Client: A methionine on a strand, among hydrophobic neighbours and acidic loops, marks this site on a DUF4174 domain-containing protein from Burkholderia.

The target: MKLSRLAACALILAMTSVTAAHARDLDKRDPDRAQILAAVHRLNDRDPNLKDYRYVVVDLLKDRDAAFLCVALAEKDGGLILTDDQAGIMTFALENRHPQWVAINLGGVGFAAGARPVQSDCVVDGRTVNTRADIDAALKAKGRKPFASR

The starting 93-residue minibinder: MKKLMKKYTDILNEIFRESLKYVKKNIDNVTYEEARDAFTAYYEDVVDDFLAEVPEEKDTPEVKKFLKKLKKKFIILHIQLGSIPQTHEQAKE

Co-folded model of the target and the binder:
Amino acid sequence: MKLSRLAACALILAMTSVTAAHARDLDKRDPDRAQILAAVHRLNDRDPNLKDYRYVVVDLLKDRDAAFLCVALAEKDGGLILTDDQAGIMTFALENRHPQWVAINLGGVGFAAGARPVQSDCVVDGRTVNTRADIDAALKAKGRKPFASR
Amino acid sequence: MKKLMKKYTDILNEIFRESLKYVKKNIDNVTYEEARDAFTAYYEDVVDDFLAEVPEEKDTPEVKKFLKKLKKKFIILHIQLGSIPQTHEQAKE
Repeated sequence: MKLSRLAACALILAMTSVTAAHARDLDKRDPDRAQILAAVHRLNDRDPNLKDYRYVVVDLLKDRDAAFLCVALAEKDGGLILTDDQAGIMTFALENRHPQWVAINLGGVGFAAGARPVQSDCVVDGRTVNTRADIDAALKAKGRKPFASR
Repeated sequence: MKKLMKKYTDILNEIFRESLKYVKKNIDNVTYEEARDAFTAYYEDVVDDFLAEVPEEKDTPEVKKFLKKLKKKFIILHIQLGSIPQTHEQAKE
């Protein structure tokens, strides 16, 4: 009996479906990546409590003129900011308002499950953000205009 | 000492939740900067109240380590206040 081959085929199909969904991890040379990060810096560098920290990308989802960014907060030396062995995280929605991206703070829980943040930690009001519709839902939950309304 | 540190960690968390509620109730009248500054002042009060309750010498490695941890928690929490939209802030953009 070769039942293990059928199980392997099902796993392969499920994995290929996930990888074809969207452009989640932008190439570091993509100019949109740098512009998205610059927009978050423009938002946060006005806060004297944040100006001396770095952002480490945990998740970045882009769908045309909309983006979702999840970052861990780090000191200048790259050490993540930890509380009770949990990394601090921030979540943002971004809109390209040509010629610049504009960042909106989504808040979220503020903490990863552990010291090494992963994509599944990047929740807003208990929900992961995987699609453009999830970005719009997160904005609505925060009392902001969805990007789809523009 | 662990109980005291947990007490003041819980107090900071509660003050943060109350700060969020206050901003939501006062969305037309409170800017992010005002909410941030108020929460910062509350955090400073938490530090002062904790230090006032420490039964022994305050300048110890254990107390310094806790204060650093509490500050890091404050840094992460205060940025969540900027997730609440404000009519006054929208008019400035």

Consultant: The binder meets it mainly through helix 3, where mutations lie unless placed elsewhere. All structures and outcomes here are computed predictions, not measurements.

Client: The first trial is K72D/I75L, or K72->D/I75->L. Binder K72 rests on target I81, and binder I75 on target N49 and Y53. What is the expected effect?

Consultant: It is expected to enhance binding greatly, and this variant becomes the parent sequence. Both positions keep those contacts, and binder K68 gains a salt bridge to target E75. That may outweigh placing binder D72 near the same acid, but neither mutation is isolated.

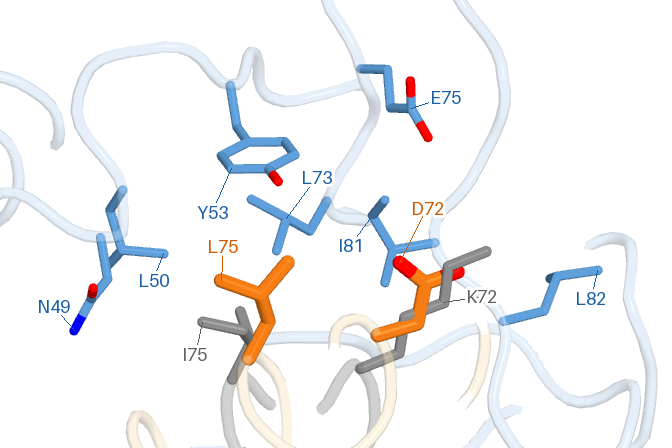
K72->D/I75->L near target N49, Y53, E75 and I81, with old side chains gray, new ones orange and target residues blue. Each close-up shows one of several predicted models, with close polar atoms joined by dashes; the text counts only contacts that most of the models share.

Client: Binder R36, in helix 2, touches target D47 and hydrogen-bonds to target R46's backbone; binder L75 touches target N49 and Y53. Does R36->H/L75->V weaken binding?

Consultant: Yes, predicted binding is weaker, so both are dropped. Binder H36 meets target P48 and N49, while binder V75 trades target N49 for I81. Binder T40 loses its hydrogen bond to target N49, which may contribute.

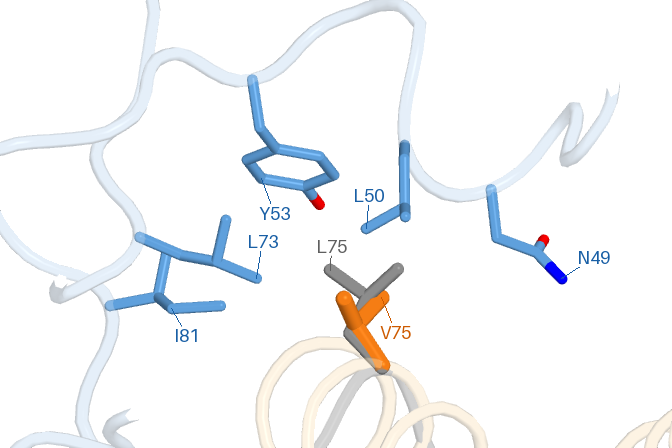
L75->V near target N49, Y53 and I81.

Client: Binder K68 pairs with target E75. Where does K68->R land relative to the parent sequence?

Consultant: Below it in the predictions, so lysine stays. Arginine finds no steady partner, suggesting that the bridge depends on geometry as well as charge.

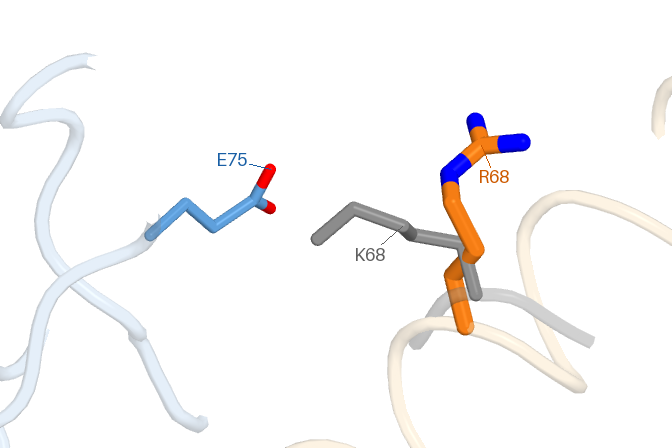
K68->R near target E75.

Client: Binder T87 hydrogen-bonds to target N105's backbone. In which direction does T87->I push binding?

Consultant: Upward, as modelled, and it joins the parent sequence. Isoleucine lies against target N105, G107 and K142, while binder S83 gains a hydrogen bond to target N105 and binder E93 a salt bridge to target R144. Broader packing probably repays the lost bond.

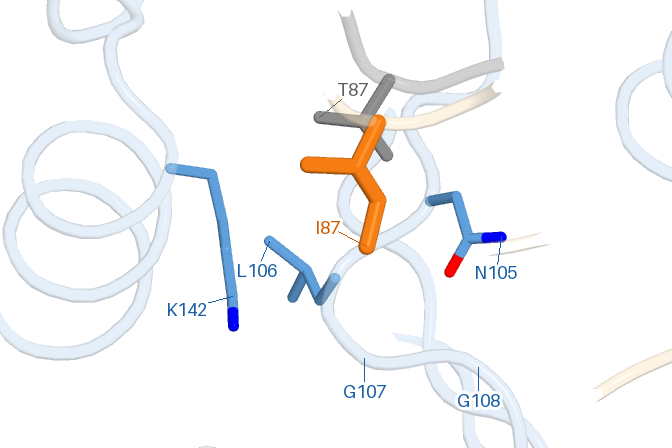
T87->I near target N105, G107 and K142.

Client: Binder Q80 touches target V109; binder Q86 touches target L43 and hydrogen-bonds to target N105. Is Q80->E/Q86->G favourable?

Consultant: No, it is predicted to be strongly unfavourable and is dropped. Both new residues merely graze the target, the binder shifts, and helix 2 loses hydrogen bonds. Charge beside a hydrophobic patch could be responsible, as could glycine loosening the helix.

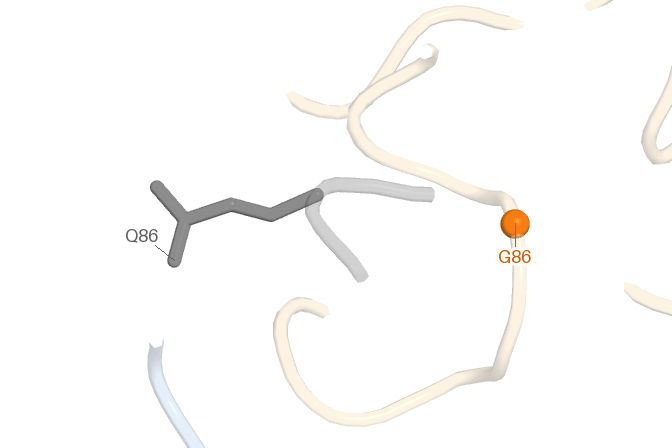
Q86->G, with the old binder laid onto the new pose.

Client: Binder I76 sits against target I81, V109 and F111. If the parent sequence acquires I76->V/Q86->S, again replacing that glutamine, where does binding move?

Consultant: Downward, by prediction, so neither is kept. Valine loses target I81, serine makes no lasting contact, and binder S83 loses its bond to target N105. Both replacements seem too short.

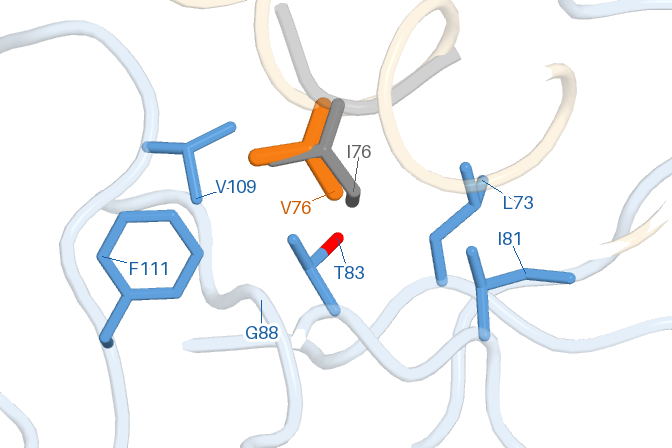
I76->V near target I81, V109 and F111.

Client: Binder K71 grazes target Y53. Binder Q90 touches target I104 and hydrogen-bonds to the backbone of target A103 and N105. What should I expect from K71->E/Q90->F?

Consultant: Diminished predicted binding, so the parent sequence stands. Glutamate remains peripheral. Phenylalanine contacts target L43, I104 and N105, but its ring cannot supply glutamine's hydrogen bonds, a plausible cost.

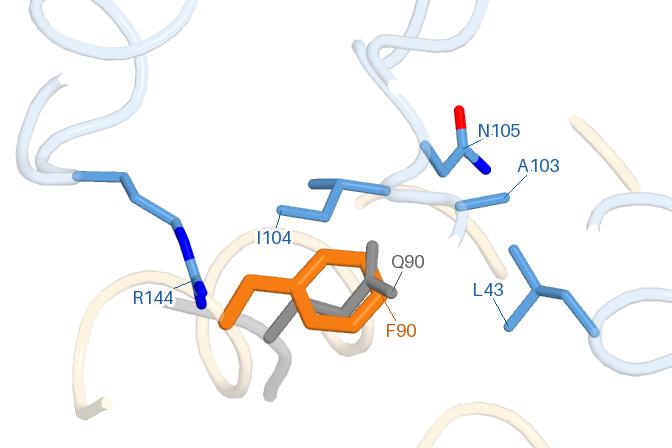
Q90->F near target A103, I104 and N105.

Client: Binder R36 now touches target D47 and P48, still bonding to target R46. Does R36->K make a weaker binder?

Consultant: Not weaker, just about equivalent in the predictions, and it is not adopted. Lysine retains only target D47, and binder Y32 loses that partner, while binder Q86 gains a hydrogen bond to target N44. Arginine's extra contacts appear dispensable.

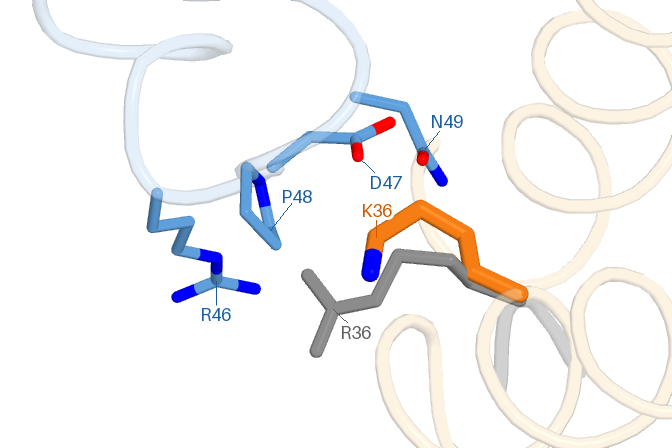
R36->K near target R46, D47 and P48.

Client: Binder I79 nestles against target L50, V109 and that methionine, M90. Where does I79->R land?

Consultant: Far below the parent sequence, as computed, and it is discarded. No reliable bound arrangement emerges; presumably this hydrophobic patch cannot accommodate a long, charged side chain.

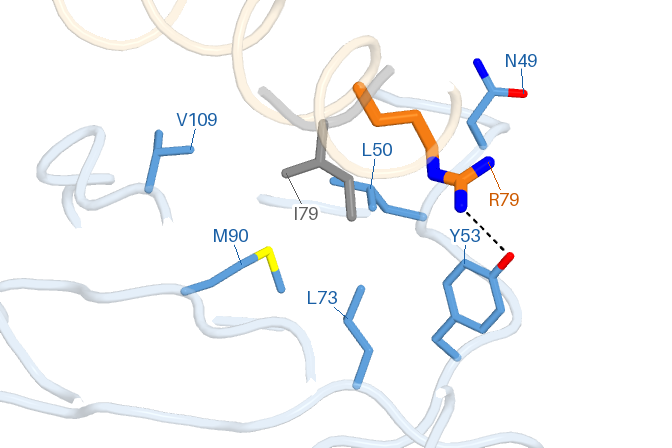
I79->R near target L50, M90 and V109.

Client: In helix 2, binder A35 has no steady partner, while binder R36 contacts target R46, D47 and P48. Which way does A35->T/R36->A push binding?

Consultant: Upward in the predictions, and both enter the parent sequence. Threonine makes no stable contact and alanine only brushes target D47, so the contacts do not explain the gain.

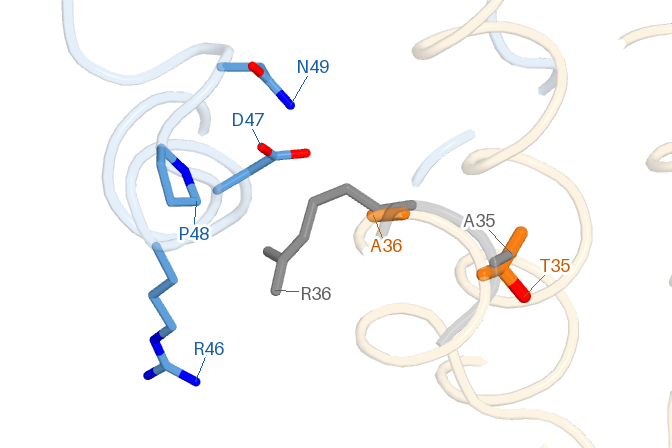
A35->T/R36->A near target R46, D47 and P48.

Client: Binder D72 touches target I81 near the like-charged target E75, and binder Q90 bonds to the target's backbone. Is D72->M/Q90->V favourable?

Consultant: No, it is modelled as unfavourable and left out. Methionine keeps target I81 without the repulsion, while valine touches target I104 and R144. Losing glutamine's hydrogen bonds may outweigh any electrostatic relief.

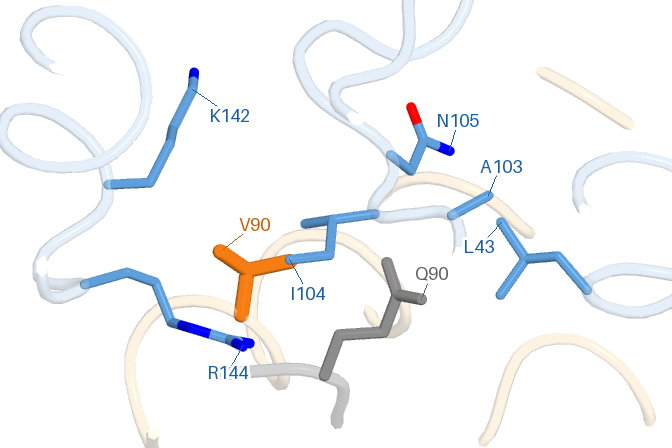
Q90->V near target I104, N105 and R144.

Client: Binder K68 bridges to target E75, and binder S83 hydrogen-bonds to target N105 and G108. Supposing K68->Y/S83->H, where does binding go?

Consultant: Downward is the prediction, so neither carries forward. Histidine keeps the bond to target N105 and reaches target M90, but loses the bond to target G108. Tyrosine finds no partner, and the missing salt bridge probably matters again.

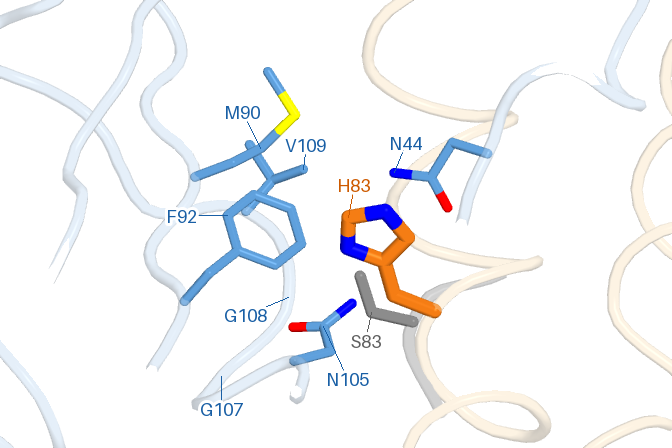
S83->H near target M90, N105 and G108.

Client: Binder I76 now touches target I81, L82, T83, V109 and F111; binder I87 touches target N105, G107 and K142. What is expected of I76->L/I87->M?

Consultant: Essentially no effect on predicted binding, so the parent sequence holds. Leucine still reaches target I81 and F111, and methionine exchanges target K142 for L106. Both sites seem to tolerate comparably sized hydrophobic residues.

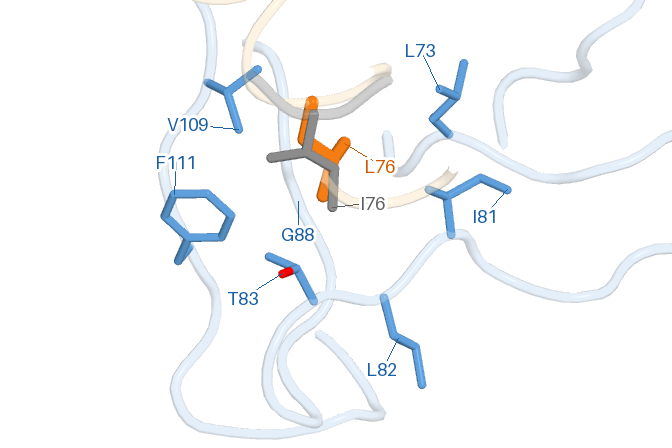
I76->L near target I81, G88 and F111.

Client: Binder A36 brushes target D47 from helix 2, and binder F74 leans on target N49. Does A36->L/F74->I weaken binding?

Consultant: Yes, as modelled, so both are set aside. Leucine meets target D47, perhaps displacing binder Y32, which loses its hold there. Isoleucine does not replace the ring's contact with target N49.

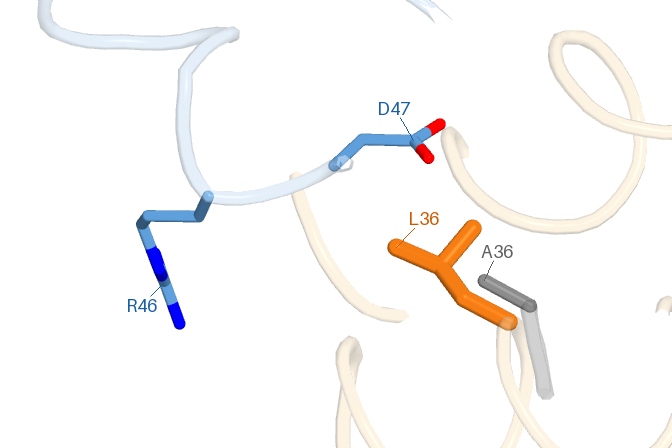
A36->L near target R46 and D47.

Client: Binder A91 skims target K142, G143 and R144, and binder E93, in the terminal loop, now only skims target R144. Where does A91->E/E93->Y land?

Consultant: Below the parent sequence by prediction, so it is not retained. Glutamate hardly engages and tyrosine has no steady contact; such marginal contacts leave the decline unexplained.

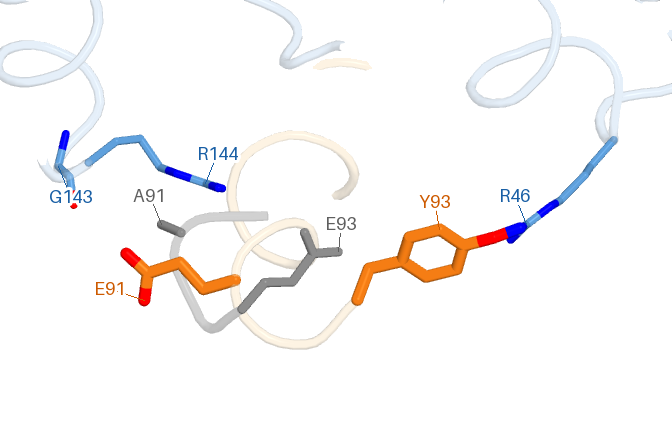
A91->E/E93->Y near target G143 and R144, with the old binder laid onto the new pose.

Client: Binder F74 rests on target N49, and binder Q90 bonds to target A103 and N105. Which way does F74->V/Q90->L push binding?

Consultant: Sharply downward in the predictions, and both are dropped. Valine loses contact, and leucine keeps only a hydrogen bond from its own backbone to target R144. Loosening two separate attachments probably compounds the damage.

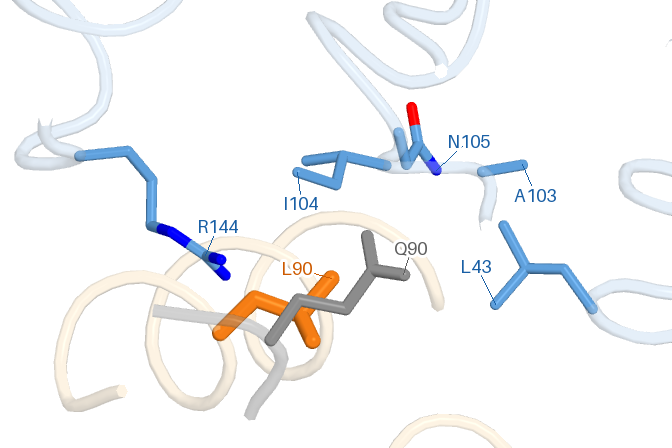
Q90->L near target A103, N105 and R144.

Client: Which design ranks best overall?

Consultant: The one carrying A35->T/R36->A/K72->D/I75->L/T87->I, which ranks far above the start and has a confidently predicted interface.

Its sequence: MKKLMKKYTDILNEIFRESLKYVKKNIDNVTYEETADAFTAYYEDVVDDFLAEVPEEKDTPEVKKFLKKLKDKFLILHIQLGSIPQIHEQAKE

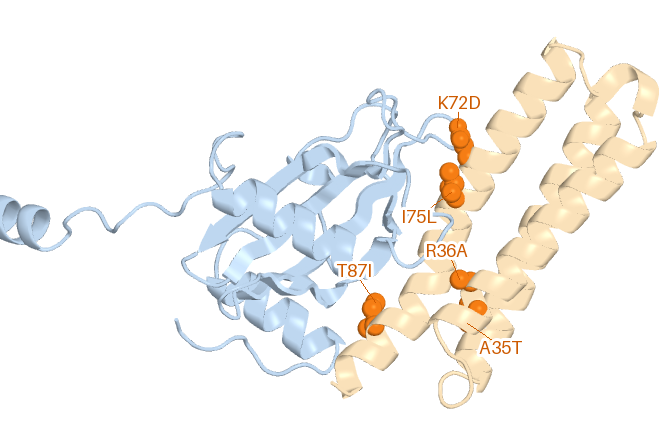
The final complex, target pale blue and binder pale orange, with side chains differing from the start as orange spheres.

Client: What does this target want from a binder?

Consultant: The predictions favour a hydrophobic face on helix 3: binder L75, I76 and I79 against target Y53, I81, F111 and M90, with isoleucine or methionine at binder position 87. Around it, they favour binder K68 for its salt bridge, F74 for packing, and S83, Q86 and Q90 for hydrogen bonds around target N105, although the evidence for those last four comes from paired mutations. Binder Y32 and H78 hold target D47, and alanine suffices at binder position 36.

They argue against charge in the hydrophobic centre, arginine at binder position 68 and, more tentatively, shortening binder I76 or Q86 or replacing binder Q90 with a hydrophobic residue.